# Fitting a minibinder to a positively charged homeodomain

How does a small protein grip a surface crowded with arginine and lysine? Each of these side chains carries a positive charge at the end of a long hydrocarbon stem, so a partner can pair with the tip, lie against the stem, or both. That was the problem posed by our target, a homeobox domain-containing protein from Bilateria.

Here is the target sequence: MCKKRGRQTYTRHQTLELEKEFHYNKYLTRRRRIELNRTLGLSERQIKIWFQNRRMKMKKENKGCDSTTNDSASSSS

And here is the starting design, a helical minibinder of 71 residues: PFLAEFKSRAAILREIRYIRDDRAETLDLMGVSRELFVEEMRDAERDFSRAEPSLAPEIRRIFEAIVARRQ

Predicted complex (target, then binder):
Amino acid sequence: MCKKRGRQTYTRHQTLELEKEFHYNKYLTRRRRIELNRTLGLSERQIKIWFQNRRMKMKKENKGCDSTTNDSASSSS
Amino acid sequence: PFLAEFKSRAAILREIRYIRDDRAETLDLMGVSRELFVEEMRDAERDFSRAEPSLAPEIRRIFEAIVARRQ
């Protein structure tokens, strides 16, 4: 019900390999994208969308990934 | 280095334009806001200018053109 955009689904293997590549390089050269296309069986469009989504997720986490409440740091002992 | 495989200034700028255009198309497909589009372009400009300081004016021009057009 909450899926409005053209959602892409990736296998666990594809996701793990894409995460590994993102960790090493935030930007894909044309050559690297072609290699991922071959090894993962994803289209170039799928790969570039994944990379951009991943960048935006990372940036959201940096900007303000917080809860709606302030009760984290002082609650444990 | 990321761009070291390219043998000339022209080849480096060509790859940067390719990456710029590819990212712009991707952001359009994702339907991102103008603010996020501009932020993503600024971040890329900064990263590439750091990697190739001698090309910074050309790199800035490359990214400024697409940001202006995105209006």

Every structure and outcome here was computed, not measured. All mutations were in the binder, and each mutant was compared with the parent sequence, meaning the best design up to that point.

## 1. Asp22Asn + Thr26Ser

Let's begin in the binder's first helix. Asp22 formed salt bridges with target Arg33 and Lys48, while Thr26 nestled against target Lys48, Ile49 and Gln52.

In this mutant, the predicted interaction was greatly weakened, and no reliable bound structure emerged. Neutralizing an acid held between two positive charges was a plausible cause, although losing threonine's methyl group may also have mattered.

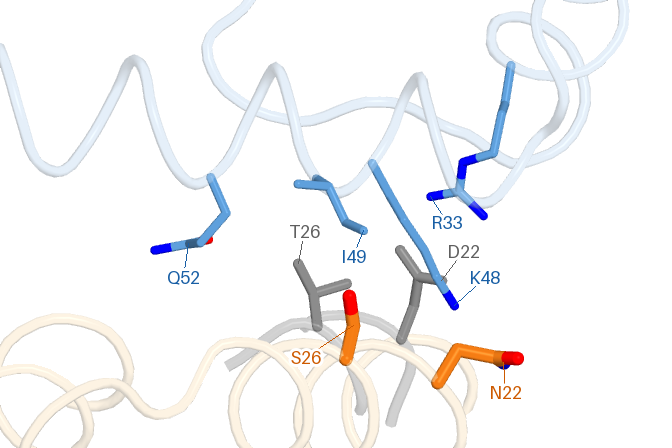
Asp22Asn + Thr26Ser overlaid on the parent's pose near target Arg33, Lys48, Ile49 and Gln52, with old side chains gray, new ones orange and target residues blue. Only one of the repeated predictions is pictured each time, with dashes for its possible hydrogen bonds; the discussion ignores those that don't recur across predictions.

## 2. Glu5Met + Ile19Ala + Glu25Tyr

Glu5, in the binder's opening loop, only grazed target Thr29 and Arg31. In the first helix, Ile19 leaned on target Tyr27, and Glu25 paired with target Lys48.

Modelled with the target, this mutant seemed a far weaker binder, and its placement was uncertain. Giving up hydrophobic bulk and a charge pair together may have been too costly.

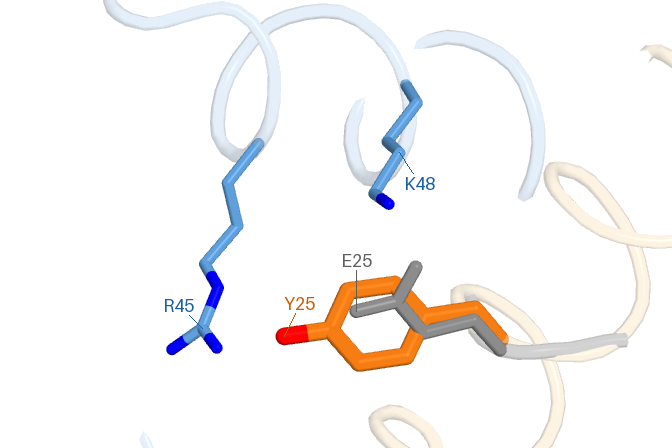
Glu25Tyr overlaid on the parent's pose, beside target Arg45 and Lys48.

## 3. Phe2Tyr + Glu40Asp

The binder's loop residue Phe2 rested on target Tyr27 and Thr29. Glu40, in the second helix, hydrogen-bonded to target Gln52 and formed salt bridges with target Arg55 and Lys59.

Modelling suggested that, with these mutations, the binder lost much of its affinity. No trustworthy contacts remained to show whether the added hydroxyl or the acid's shorter reach was responsible.

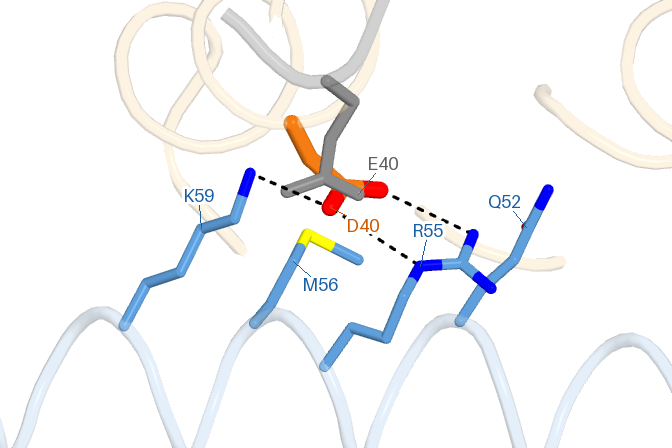
Glu40Asp among target Gln52, Arg55, Met56 and Lys59.

## 4. Tyr18Glu + Arg23Ala + Glu40Gln

In the binder's first helix, Tyr18 lay against target Arg30 and hydrogen-bonded to target Arg33. Binder Arg23 touched target Tyr27 and Arg55 and, like Glu40, hydrogen-bonded to target Gln52.

The prediction was that, if tested, this mutant should come out far behind the parent sequence. It had no well-defined binding position. Perhaps removing a ring, a long side chain and Glu40's salt bridges at once left too little in their place.

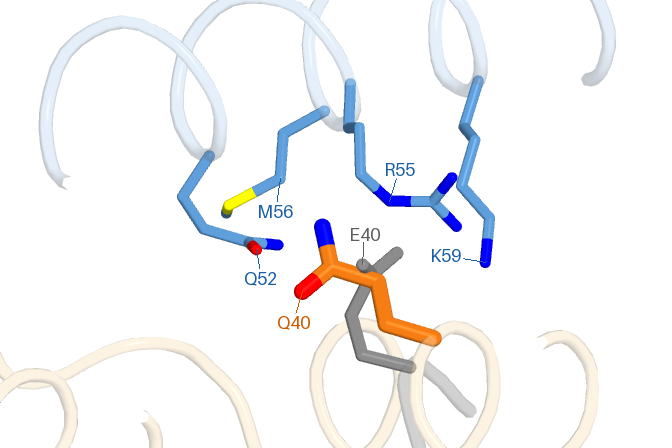
Glu40Gln superimposed on the parent's pose, with target Gln52, Arg55, Met56 and Lys59.

## 5. Phe2Leu + Ala10Ser + Leu29Glu

Binder Phe2, you'll recall, contacted target Tyr27 and Thr29. In the first helix, Ala10 had no lasting partner on the target, and Leu29 sat against target Arg45.

In this mutant, the predicted interaction was essentially preserved, and the parent sequence was kept. Leu2 still reached target Tyr27, though no longer Thr29, and Glu29 formed a salt bridge with target Arg45. It looked like an even trade of packing for charge pairing.

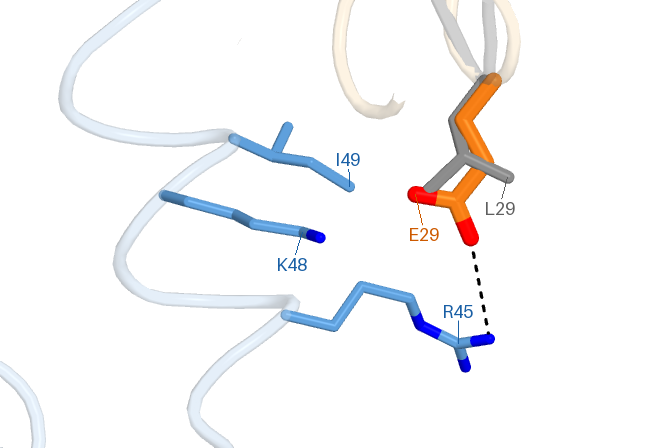
Leu29Glu alongside target Arg45, Lys48 and Ile49.

## 6. Glu5Gly + Asp43Glu

Binder Glu5 merely brushed target Thr29 and Arg31, whereas Asp43, in the second helix, made a salt bridge with target Lys59.

In the modelled complex, this mutant appeared a weaker binder, with no dependable contacts. The longer acid might have fitted poorly, or glycine might have loosened the loop.

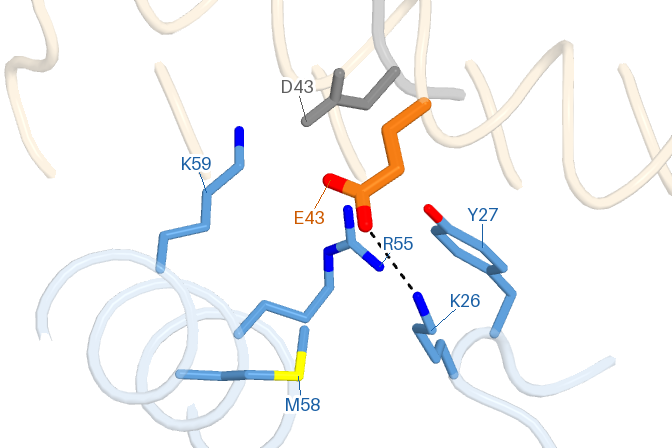
Asp43Glu near target Lys26, Tyr27, Arg55 and Lys59.

## 7. Met30Tyr + Phe48Met

Met30, in the binder's first helix, lay across target Gln52 and Met56. Phe48, in the second, pressed on target Tyr27.

The calculations suggested that these mutations cost the binder a great deal of affinity, and they left its orientation unresolved. A rigid ring may not have fitted where flexible methionine did, and an aromatic contact was removed as well.

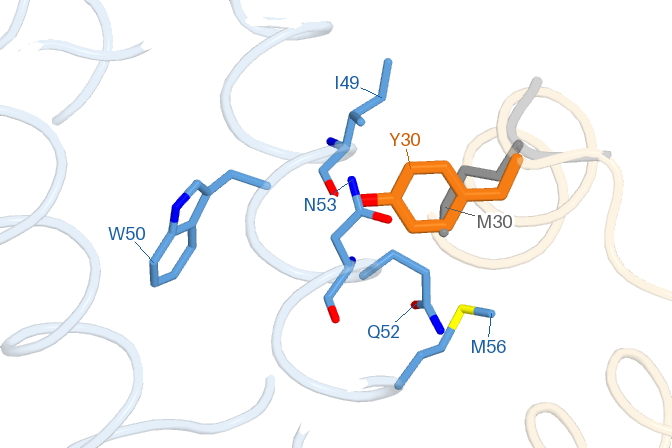
Met30Tyr overlaid on the parent's pose, with target Ile49, Gln52, Asn53 and Met56.

## 8. Glu25Asp + Met30Tyr

Here the same replacement of Met30, beside target Gln52 and Met56, accompanied a shortening of binder Glu25, the partner of target Lys48.

If tested, this mutant was expected to fall well behind the parent sequence. No convincing complex was found. Suspicion of Met30Tyr grew, although it had not been tried alone.

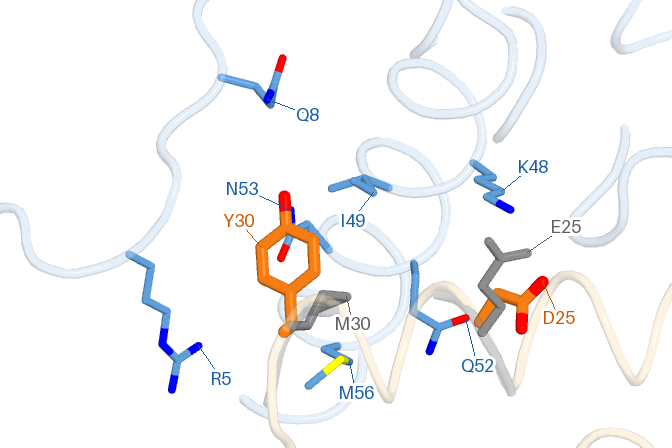
Glu25Asp + Met30Tyr laid over the parent's pose, near target Lys48, Ile49, Gln52 and Met56.

## 9. Phe2Leu + Glu25Lys

This pair removed the binder ring that touched target Tyr27 and Thr29, and reversed the charge facing target Lys48.

In this mutant, the computed interaction was sharply weakened, and the binder could not be placed reliably. Since Phe2Leu had been tolerated in mutant 5, Glu25Lys was the likelier cause, presumably because it brought positive charge to an already positive surface.

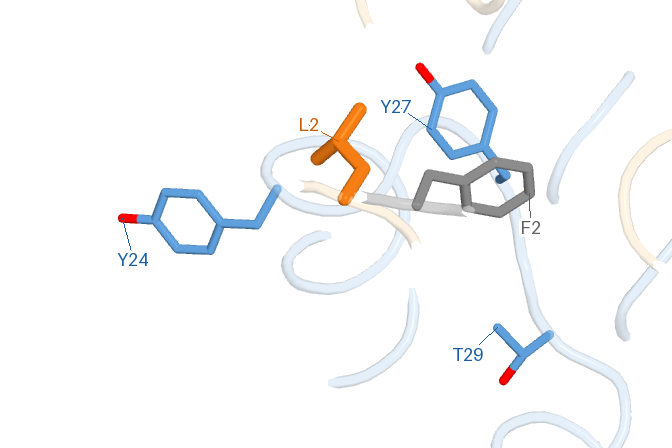
Phe2Leu beside target Tyr24, Tyr27 and Thr29.

## 10. Asp22Glu + Glu25Gly + Asp47Arg

Three binder acids changed together. Asp22 paired with target Arg33 and Lys48, Glu25 shared that lysine, and Asp47, in the second helix, touched and hydrogen-bonded to target Tyr27.

Modelled with the target, this mutant looked a much weaker binder, with no settled geometry. Its shift toward positive charge probably hurt, though a longer acid at position 22 or a glycine within the helix could also have contributed.

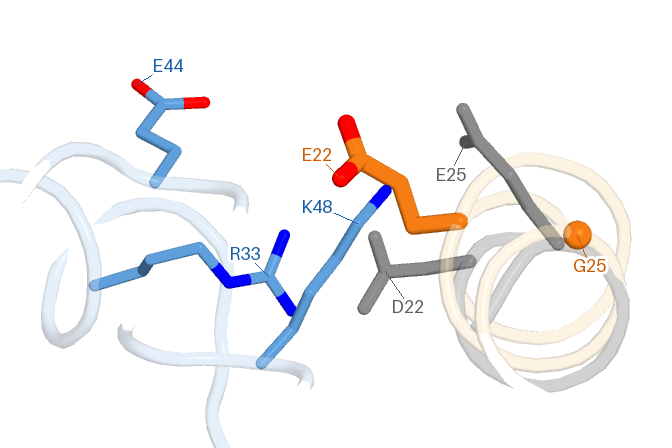
Asp22Glu + Glu25Gly superimposed on the parent's pose, with target Arg33, Glu44 and Lys48.

## 11. Met30Arg + Ala44Lys

Binder Met30 covered target Gln52 and Met56, and little Ala44, in the second helix, was tucked against target Tyr27.

Modelling indicated that the binder lost affinity heavily, and it offered no credible bound arrangement. Both mutations put long, positive side chains at nonpolar packing positions, so crowding and repulsion were reasonable suspects.

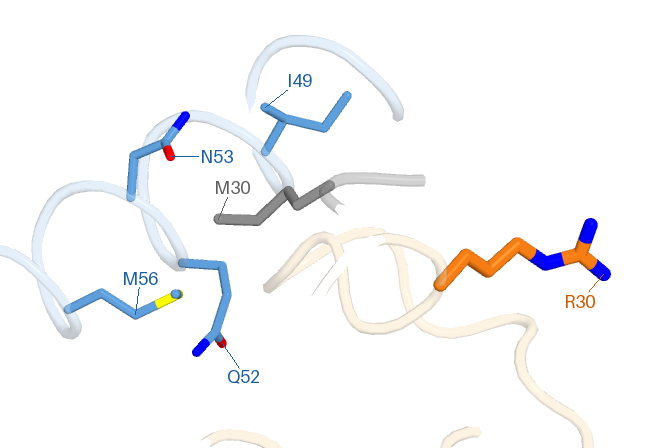
Met30Arg overlaid on the parent's pose, among target Ile49, Gln52, Asn53 and Met56.

## 12. Tyr18Phe + Arg23Gln

Binder Tyr18 rested on target Arg30 and hydrogen-bonded to target Arg33. Binder Arg23 hydrogen-bonded to target Gln52 and lay against target Tyr27 and Arg55, close to the latter's positive charge.

If tested, this mutant was predicted to come out far ahead of the parent sequence, and it became the new parent. Phe18 lay against both target Arg30 and Arg33, Gln23 kept the hydrogen bond to target Gln52, and binder Ile19 gained contact with target Leu28.

Glutamine plausibly relieved the repulsion between two arginines while keeping a polar contact, which the alanine in mutant 4 could not offer. Still, the two mutations arrived together, so the credit could not be divided.

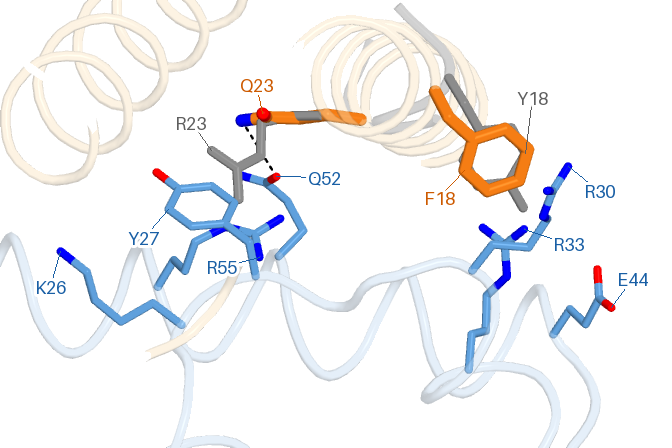
Tyr18Phe + Arg23Gln with target Tyr27, Arg30, Arg33, Gln52 and Arg55.

## 13. Phe18Asp + Glu40Met + Asp47Trp

In the new parent sequence, Phe18 contacted target Arg30 and Arg33. Binder Glu40 hydrogen-bonded to target Gln52, touched target Met56 and paired with target Lys59. Binder Asp47 made a salt bridge with target Lys26 while still engaging target Tyr27.

In this mutant, the predicted interaction was strengthened, and all three mutations were carried forward. Met40 lay along target Arg55, Met56 and Lys59, and Trp47 covered target Lys26 and Tyr27, while Asp18 hardly reached target Arg30.

Nearby, binder Gln23 moved its hydrogen bond to target Arg55 and now leaned on target Gln52, and the backbone of binder Ala44 gained a hydrogen bond to target Tyr27. Binder Glu25 and Thr26 both let go of target Lys48. The new packing, including that along the target's lysine and arginine side chains, apparently outweighed the losses.

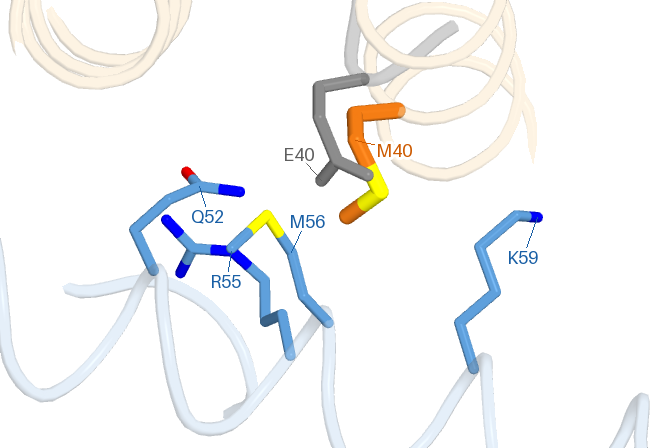
Glu40Met among target Gln52, Arg55, Met56 and Lys59.

## 14. Leu29Tyr + Leu55Val + Glu64Asp

By now, binder Leu29 only skimmed target Arg45. Neither Leu55, in a binder loop, nor Glu64, in the third helix, touched the target consistently.

Modelled in complex, this mutant seemed a far weaker binder than the updated parent sequence and had no clear docking position. The sparse original contacts did not explain so large a loss.

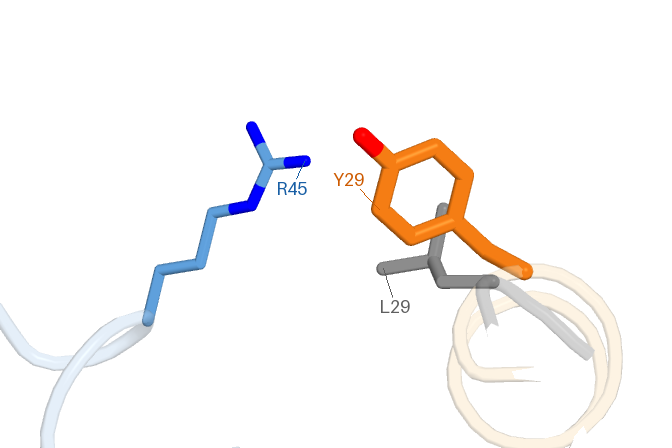
Leu29Tyr overlaid on the parent's pose, next to target Arg45.

## 15. Leu29Tyr + Pro57Gly

Binder Leu29, at the fringe of target Arg45, was replaced again, now together with Pro57, a third-helix residue without a regular target partner.

Modelling suggested that the binder again lost much of its affinity, leaving the new contacts unknown. The shared tyrosine was the natural suspect, perhaps for its bulk, since glutamate had been tolerated there. Effects of the accompanying mutations on the fold could not be excluded.

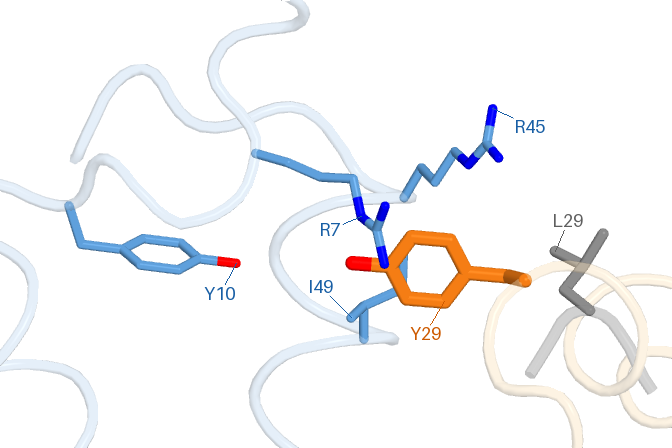
Leu29Tyr laid over the parent's pose, with target Arg7, Tyr10, Arg45 and Ile49.

## 16. Phe2Lys + Leu27Gln

Binder Phe2 now spanned target Asn25, Tyr27 and Thr29, while Leu27, in the first helix, rested on target Gln52.

If tested, this mutant was expected to trail the parent sequence badly. No reliable complex emerged. Two hydrophobic side chains had become polar, one of them positive, which probably undermined their packing.

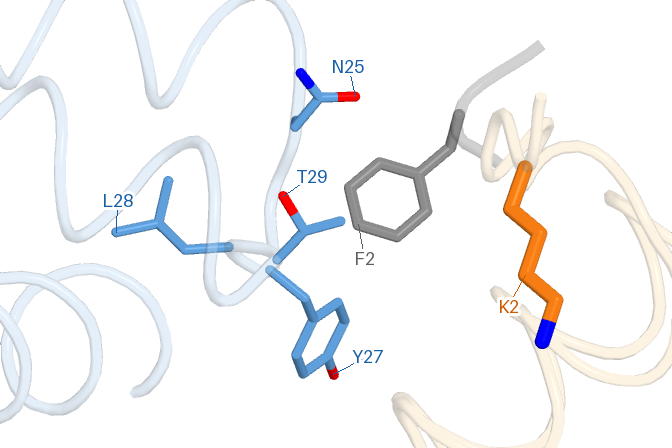
Phe2Lys superimposed on the parent's pose, near target Asn25, Tyr27, Leu28 and Thr29.

## What this target asked of a binder

The best design was mutant 13, predicted to bind far better than the start, from which it differed by Tyr18Asp + Arg23Gln + Glu40Met + Asp47Trp.

Here is its sequence: PFLAEFKSRAAILREIRDIRDDQAETLDLMGVSRELFVEMMRDAERWFSRAEPSLAPEIRRIFEAIVARRQ

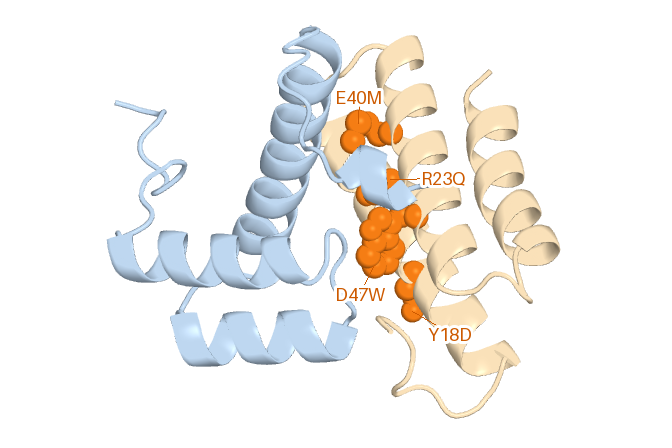
The whole final complex, with the target pale blue, the binder pale orange and the side chains that differ from the start as orange spheres.

So, charged tips or hydrocarbon stems? The predictions favored both, in particular places. Acids at binder positions 22, 39 and 43 met the charges of target Arg33, Lys48, Lys59 and Lys63, while methionine at 40 and tryptophan at 47 supplied broad packing against the target's basic side chains. Next to target Arg55, the favored binder residue was a neutral hydrogen-bonding one, Gln23.

Target Tyr27 was a hub, surrounded by binder Phe2, Ile19, Trp47, Phe48 and the small Ala44. Binder Thr26, Leu27 and Met30 formed a second, uncharged patch around target Gln52.

Because mutations always came in groups, the warnings are inferences. The predictions argued against new positive charge at the interface, tyrosine at binder position 29 or 30, and replacing Asp22 or Glu25, even though Glu25 ended without its salt bridge. They favored a binder that kept its well-placed acids and set close-fitting nonpolar side chains between them.